Client: The target is the DUF2129 domain-containing protein from Fructilactobacillus florum.

Target sequence: MSEIPARTELIIGFLNQRSLRQLAKFGDMRYASLKMHYAIMYVNQADEQQQIEKIKQLRGIKSVAVAPTATLAADFAELNQQLSEDSQLS

Starting antibody Fv, numbered sequentially along each chain: VH: EVQLVESGGGLVQPDGSLRLSCAVSGYSSDDPSFINWIRQTPGKGLEWVASVNIVDIKYYNPSVKGRITISRDGSKNTFYLQMNSLRAEDTAVYYCAKSKQTIRFQWFDVWGQGTLVTVSS VL: DIQLTQSPSSLSASVGDRVTITCRASKSVSYSGRNNLNWYQQKPGRAPKLLIYAASKLQSGVPSRFSGSGSGTHFTLTISSLQPEDFATYYCQQTFSRPYTFGQGTKVEIK

Predicted starting complex, target first:
């Protein structure tokens, strides 16, 4: 039986590259879309609420949602594209 | 198509400094994927050292304790590893490699040929 | 940090043999059923080459005799019928958590 991860996956909307750089200091950044202005980042589950509050206070952060329950339309458009690329169809 | 070429390796004295370069071609200006340095010591295997991307997000292996600085020359698509206070254990082949990442997965899909750094005893 | 330990450290095999290499992680490298565990092949004097990503997904251009499986902390690489070009050193790698780490390697030698 696999261990349950001690991390929470966040989907974060950002305005510009400066805010993305500041965001990266708050967790383990997994992915960013410079075109669609969202990022995927892991934070420690124990610190989840505190980290979400800190991230929301950053200049240039538009939204913070916990994946996979996030239903942000812009986030889902990019996610659908990435899932197609994950299929590894050449 | 992405290609990476390392340079700057060579023989250096203990406590010396050396700057490695990774010339990257085919790297899109809107690709946030990381360029990474990975070293391979004789008999000890592979160790990730540091990474940086086009927006200057940087990550370091804690084992390098501020002796190593990763940077980028955006105008030339060249990435640098500045190594200071070199020791015998820093002797290794140094590779640069580009991450491939998706929302779900990450791996190193394009590697350079490697450059040898030898720190004389 | 997540340590990866490979077994065996080396092995000798003949062309046509089935070879299995294991990689054990000190902590889970899985999130919601997704396995951040990759396998690389390295020949002397060459950079590592990706074989398998996400524990079981075969990289483009890699022969189908290579396969990967596992989840959590236990993973395997299998070569179903060893070929002369498969004599190399194999590494697992996790990309679940920085610092990204590699196993110590498994050297596959001709008998």
């Amino acid at each position: 039986m696999s261990e349950i991860p001690a991390r929470t996956e966040l989907i974060i909307g950002f305005l510009n590259q400066r805010s993305l750089r500041q965001l990266a200091k708050f967790g383990d950044m997994r992915y960013a879309s410079l075109k669609m202005h969202y990022a995927i980042m892991y934070v420690n589950q124990a610190d989840e609420q505190q980290q979400i509050e800190k991230i929301k206070q950053l200049r240039g952060i538009k939204s913070v949602a916990v994946a996979p329950t996030a239903t942000l339309a812009a986030d889902f458009a990019e996610l659908n594209q990435q899932l197609s690329e994950d299929s590894q169809l050449s | 198509e992405v290609q990476l070429v390392e340079s700057g390796g060579g023989l250096v004295q203990p406590d010396g400094s050396l700057r490695l370069s990774c010339a990257v071609s085919g790297y899109s200006s809107d690709d946030p994927s990381f360029i990474n340095w990975i070293r391979q010591t004789p008999g000890k295997g592979l160790e990730w050292v540091a990474s940086v991307n086009i927006v200057d997000i940087k990550y370091y292996n804690p084992s390098v304790k501020g002796r190593i600085t990763i940077s980028r020359d955006g105008s030339k698509n060249t990435f640098y590893l500045q190594m200071n206070s070199l020791r015998a254990e820093d002797t290794a082949v140094y590779y640069c490699a580009k991450s491939k990442q998706t929302i779900r997965f990450q791996w190193f899909d394009v590697w350079g040929q490697g450059t040898l750094v030898t720190v004389s005893s | 940090d997540i340590q990866l330990t490979q077994s065996p450290s080396s092995l000798s095999a003949s062309v046509g043999d089935r070879v299995t290499i294991t990689c054990r992680a000190s902590k889970s490298v899985s999130y919601s059923g997704r396995n951040n565990l990759n396998w690389y092949q390295q020949k002397p004097g060459r950079a590592p080459k990706l074989l398998i990503y996400a524990a079981s997904k075969l990289q483009s251009g890699v022969p189908s005799r290579f396969s990967g499986s596992g989840s959590g902390t236990h993973f395997t690489l299998t070569i179903s019928s060893l070929q002369p070009e498969d004599f190399a050193t194999y590494y697992c790698q996790q990309t679940f958590s920085r610092p990204y780490t590699f196993g110590q390697g498994t050297k596959v030698e001709i008998k």

Consultant: All the structures and binding effects here come from computation, not measurement.

Client: What happens in the first trial, with heavy R104K and light F96H?

Consultant: The pair is predicted to bind better and becomes the baseline. Heavy Arg104 has no stable partner, whereas lysine packs against target Glu78 and forms a salt bridge with it. Light His96 keeps the backbone hydrogen bond to target Arg30 but gives up phenylalanine's contacts with target Arg7 and Tyr42, and light Asn36 loses its bond to that same Arg30. The new charge pair may outweigh these losses, though neither mutation is isolated.

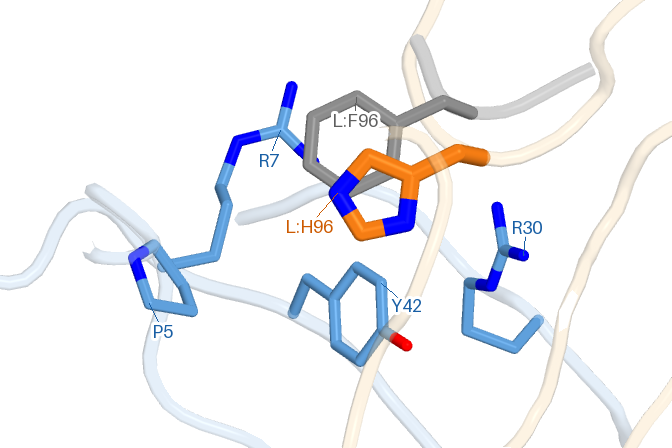
Light F96H, with the old side chain gray, the new one orange, and target Arg7, Arg30 and Tyr42 blue. Each close-up shows one of several predicted models, with close polar atoms joined by dashes; some don't hold up in repeat predictions, and the text doesn't count them.

Client: What about heavy P32F with light R98N?

Consultant: This variant is predicted to bind worse, so the baseline stays. At heavy 32, phenylalanine trades proline's contact with target Leu34 for Met29, Tyr31 and Ala32. Light Arg98 has a salt bridge and a backbone hydrogen bond with target Asp28, which the shorter, neutral asparagine only grazes. The extra packing apparently cannot make up for that.

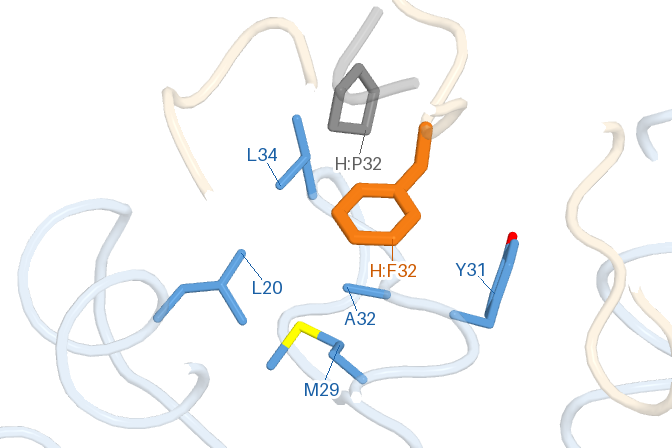
Heavy P32F beside target Met29, Tyr31, Ala32 and Leu34.

Client: How do heavy I103P, light N36H and light Y100W fare?

Consultant: Together they are predicted to be advantageous, and all are carried forward. Heavy Pro103 retains isoleucine's packing against target Tyr31 and adds Ala74 and Ala77, perhaps because its compact ring suits those small side chains and stiffens the loop. Light 36 goes from brushing target Arg30 to hydrogen bonding with target Tyr42. Light Trp100, like the tyrosine, hardly meets target Arg30. The credit belongs to the set.

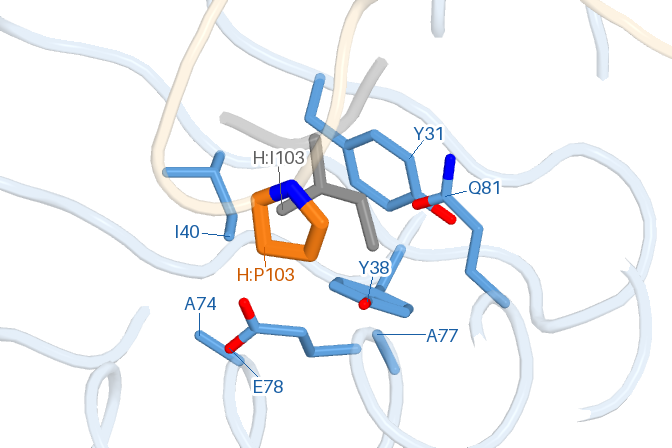
Heavy I103P near target Tyr31, Ala74 and Ala77.

Client: And heavy P103I with light Y31F?

Consultant: That is predicted to bind much worse and is dropped. Isoleucine at heavy 103 keeps proline's partners and adds target Ile40 and Glu78. Light Phe31 still packs, but without tyrosine's hydroxyl it cannot hydrogen bond to the backbone of target Glu9. Heavy Gln101 also loses its bond to the backbone of target Arg30. These polar contacts may matter more than added packing.

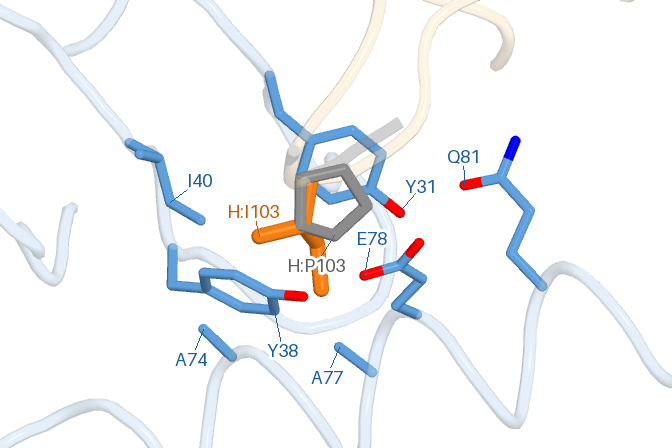
Heavy P103I among target Tyr31, Ile40, Ala74, Ala77 and Glu78.

Client: What do heavy I57E and light Y31K do?

Consultant: They are predicted to be severely damaging, and neither is kept. In the baseline, heavy Ile57 rests on a target helix at Leu20, Arg21 and Ala24, while light Tyr31 lies against target Arg7, Glu9 and Tyr42. The variant cannot be placed reliably, so its contacts are unknown. Charged side chains plausibly make poor substitutes at these packing sites.

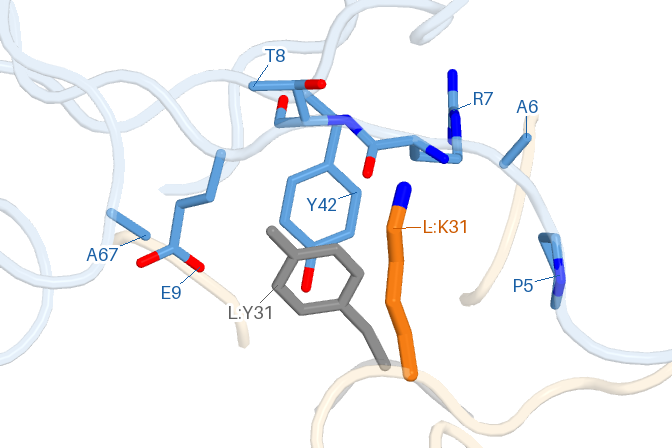
Light Y31K, overlaid on the earlier design's pose, near target Arg7, Glu9 and Tyr42.

Client: How does the trial of heavy P103Q and light S60A go?

Consultant: This design is predicted to bind far worse and is set aside. Its bound arrangement is uncertain. Light Ser60 has no consistent target contact, so suspicion falls on heavy 103, where flexible, polar glutamine replaces a ring nestled against target Tyr31, Ala74 and Ala77.

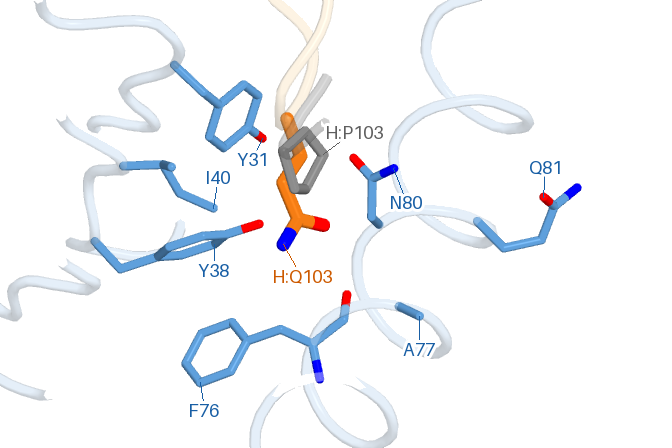
Heavy P103Q with target Tyr31, Ile40 and Ala77.

Client: What about S28A, Y31F and S60T, all in the light chain?

Consultant: The combination is predicted to be very damaging, leaving the baseline in place. Light 28 loses only a glancing touch on target Ile4, and light 60 has no steady partner either way. Light Phe31 preserves the ring's packing but lacks the bond to the backbone of target Glu9. With the other mutations so peripheral, the missing hydroxyl is the likeliest cause, although heavy Pro103 also slips off target Ala74.

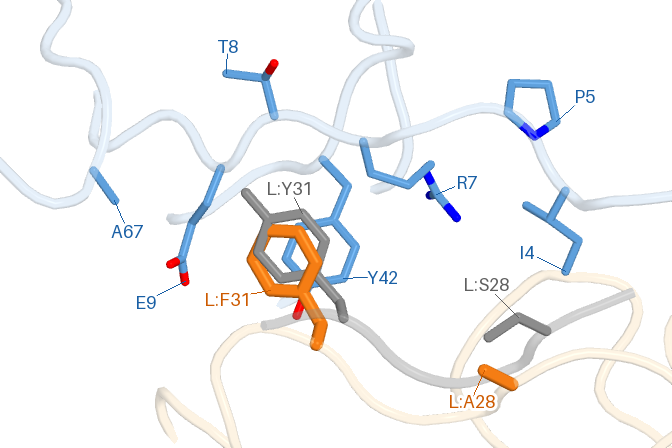
Light Y31F and S28A near target Ile4, Arg7, Glu9 and Tyr42.

Client: And heavy I57T with light Y31F?

Consultant: The pair is predicted to bind much worse and is not adopted. No dependable structure of the complex emerges. Threonine is smaller and more polar than heavy Ile57, so it may cover target Leu20 and Ala24 poorly, but losing the light Tyr31 hydroxyl could explain the result by itself.

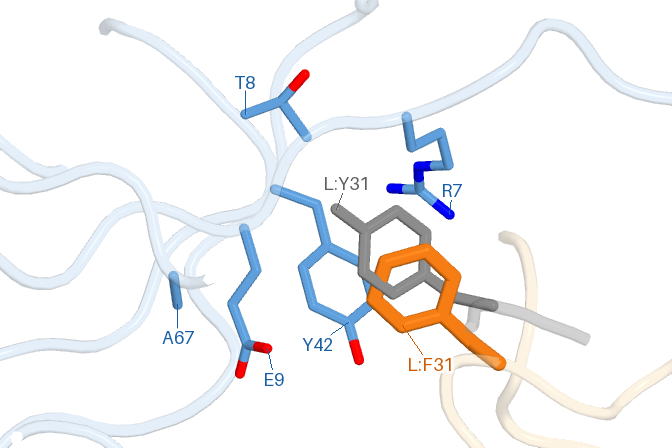
Light Y31F beside target Arg7, Thr8, Glu9 and Tyr42.

Client: What comes of heavy P32N and heavy Y59H?

Consultant: They are predicted to be tolerated, with little change overall, so the baseline remains. Heavy 32 shifts its packing from target Ala32 and Leu34 to target Tyr31. Heavy His59 loses tyrosine's packing on target Met29 and its hydrogen bond to that residue's backbone. This suggests that some tyrosine contacts here are dispensable.

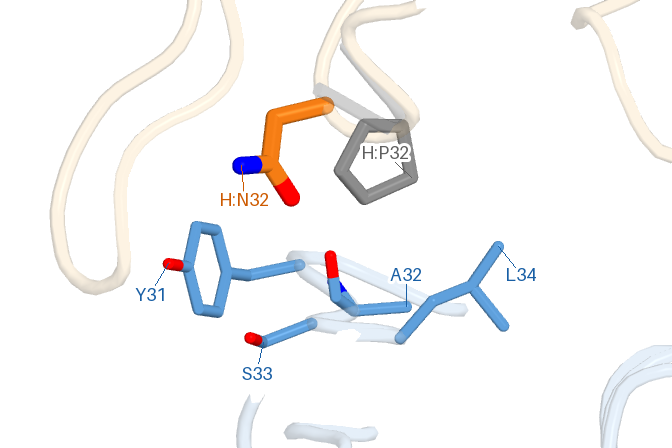
Heavy P32N alongside target Tyr31, Ala32 and Leu34.

Client: How about light T95D with light H96D?

Consultant: This variant is predicted to bind far worse and is discarded. The backbone hydrogen bonds from these positions survive, and light Asp96 even forms a salt bridge with target Arg7. Elsewhere, however, heavy Gln101 and Gln106 lose bonds to target Arg30, and heavy Ile57 leaves target Leu20. Adjacent carboxylates are costly to bury and may unsettle the wider interface despite the nearby arginines.

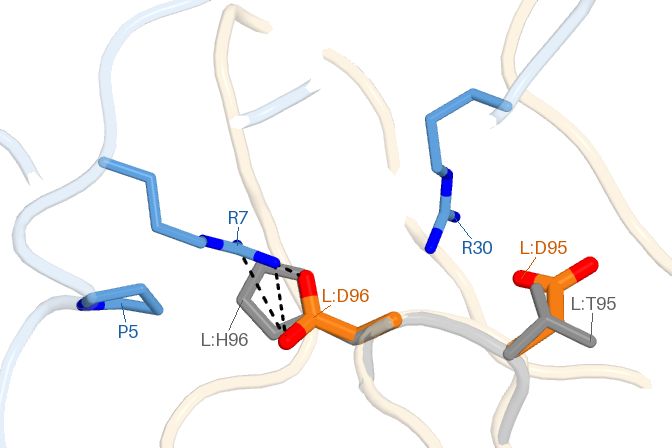
Light T95D and H96D near target Arg7 and Arg30, with the old binder laid onto the new pose.

Client: What do heavy D30T and heavy T102N bring?

Consultant: They are predicted to be strongly damaging, so neither goes forward. Beforehand, heavy Asp30 only skims target Leu34, and heavy Thr102 just reaches target Arg30, Tyr31 and Gln81. The variant has no trustworthy placement, and those faint contacts do not explain the loss.

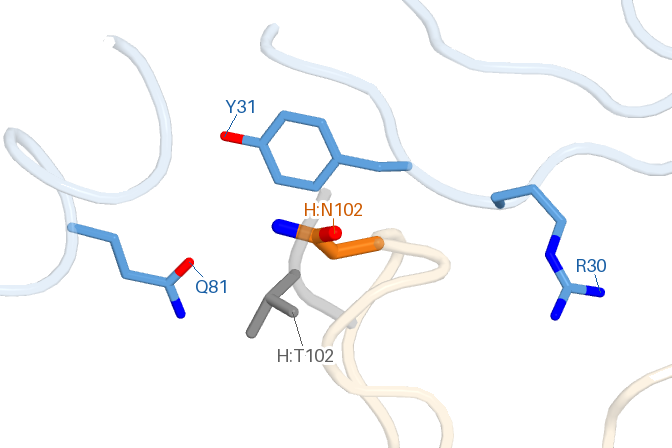
Heavy T102N, superimposed on the earlier design's pose, with target Arg30, Tyr31 and Gln81.

Client: And heavy V55T with heavy K100E?

Consultant: That design is predicted to bind much worse, and the baseline holds. Heavy Val55 packs against target Gln17 and makes a backbone hydrogen bond with target Arg21, while heavy Lys100 pairs with target Glu85. The new contacts are too uncertain to read, but glutamate could turn that attraction into repulsion, and threonine's polarity may add a cost.

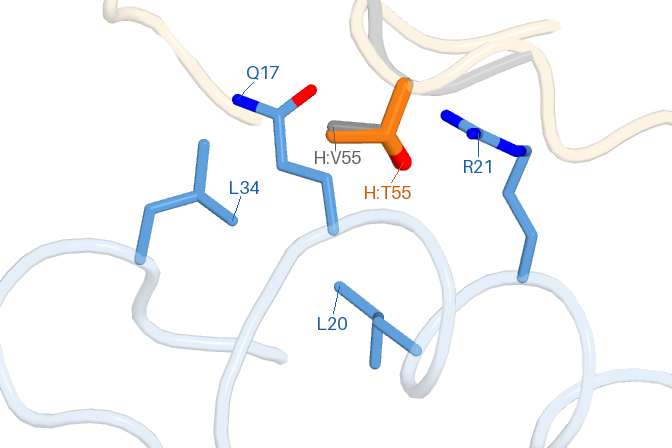
Heavy V55T, laid onto the earlier design's pose, near target Gln17, Arg21 and Leu34.

Client: What happens with light H36F and light H96L?

Consultant: The result is predicted to bind about as well, and the baseline is unchanged. Light Phe36 replaces a hydrogen bond to target Tyr42 with packing. Light Leu96 leaves target Arg7 for Pro5 and Tyr42, while keeping its backbone bond to target Arg30. Nonpolar contact around the target's tyrosine seems to offset the lost polar interactions.

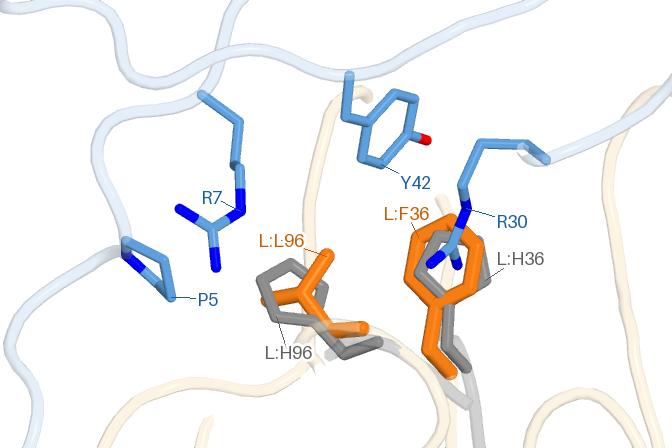
Light H36F and H96L among target Pro5, Arg7, Arg30 and Tyr42.

Client: How does light Y31F fare with light T95D?

Consultant: The pairing is predicted to be highly damaging and is not retained. Light Phe31 again packs without bonding to target Glu9. Light Asp95 keeps its backbone bond to target Arg30, but heavy Gln106 loses a bond to that arginine and heavy Ile57 parts from target Leu20. These last losses echo the earlier T95D trial, hinting that the aspartate does harm of its own.

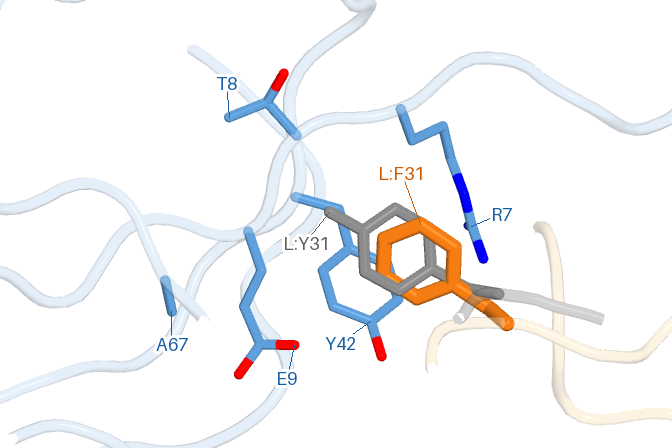
Light Y31F with target Arg7, Glu9 and Tyr42.

Client: What about heavy K104L and light R34H?

Consultant: This version is predicted to bind better and becomes the baseline. Heavy Lys104, by now paired with target Asp75, and light Arg34, paired with target Glu9, give up their salt bridges, and neither replacement finds a lasting partner. Light His36 moves its hydrogen bond from target Tyr42 to Arg30 and packs against that tyrosine instead. The contacts do not clearly explain the gain, though exposed salt bridges often contribute little because water competes for them.

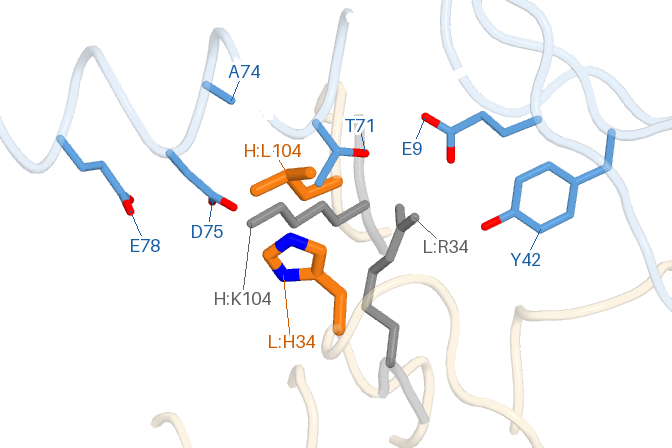
Heavy K104L and light R34H near target Glu9, Tyr42, Asp75 and Glu78.

Client: And heavy D56S with light Y31E and light R98P?

Consultant: These are predicted to be severely damaging, so the baseline stands. No reliable complex is modelled. Heavy Asp56 scarcely reaches target Arg21, making the light mutations likelier causes. Glutamate removes the light Tyr31 ring and hydroxyl and would put negative charge beside target Glu9. Proline cannot reproduce the light Arg98 side chain's links to target Asp28 and the Met29 backbone.

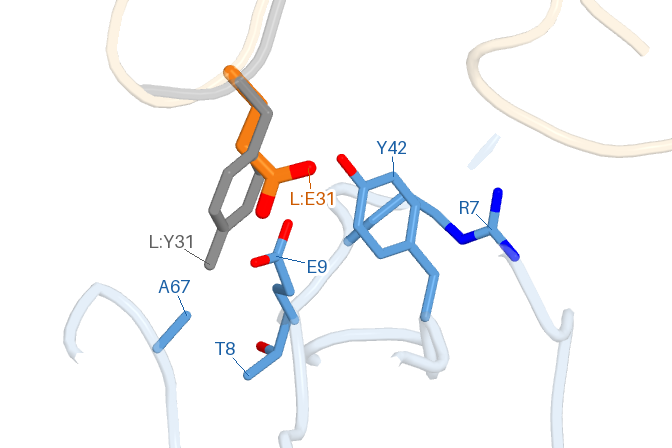
Light Y31E, overlaid on the earlier design's pose, beside target Thr8, Glu9 and Tyr42.

Client: Which design is best overall?

Consultant: The one carrying heavy I103P and R104L with light R34H, N36H, F96H and Y100W. It is predicted to bind far better than the start, with a confidently modelled interface.

Its sequence: VH: EVQLVESGGGLVQPDGSLRLSCAVSGYSSDDPSFINWIRQTPGKGLEWVASVNIVDIKYYNPSVKGRITISRDGSKNTFYLQMNSLRAEDTAVYYCAKSKQTPLFQWFDVWGQGTLVTVSS VL: DIQLTQSPSSLSASVGDRVTITCRASKSVSYSGHNHLNWYQQKPGRAPKLLIYAASKLQSGVPSRFSGSGSGTHFTLTISSLQPEDFATYYCQQTHSRPWTFGQGTKVEIK

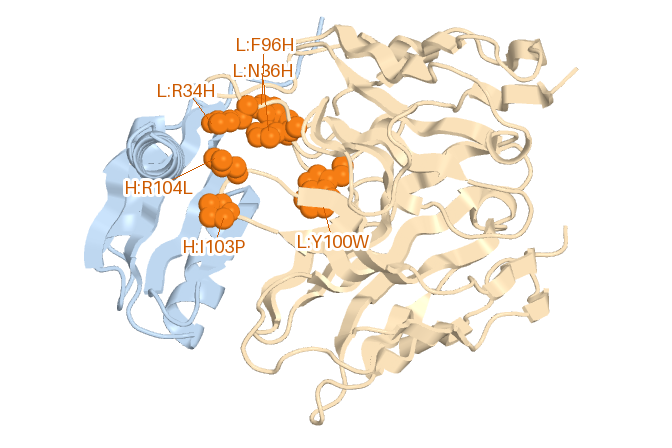
The whole final complex, with the target pale blue, the binder pale orange and side chains that differ from the start as orange spheres.

Client: What does this target want from a binder?

Consultant: The predictions favor hydrogen bonds to its strands, supported by packing, though grouped mutations leave each position's role an inference. The strongest case is tyrosine at light 31, whose hydroxyl reaches the backbone of target Glu9. Target Arg30 is a hub, held by heavy Gln101 and Gln106, light His36 and the backbone of light 95 and 96. Arginine at light 98 suits target Asp28, nonpolar heavy Val55 and Ile57 cover the target helix, and proline at heavy 103 fits against target Tyr31.

There appears to be latitude at heavy 32 and 59, and for nonpolar residues at light 36 and 96, while heavy 104 and light 34 need no salt bridge. The predictions argue against replacing light Tyr31 or Arg98, putting aspartates at light 95 and 96, reversing the charge of heavy Lys100, changing heavy Asp30 and Thr102 together, or making heavy 55, 57 and 103 polar.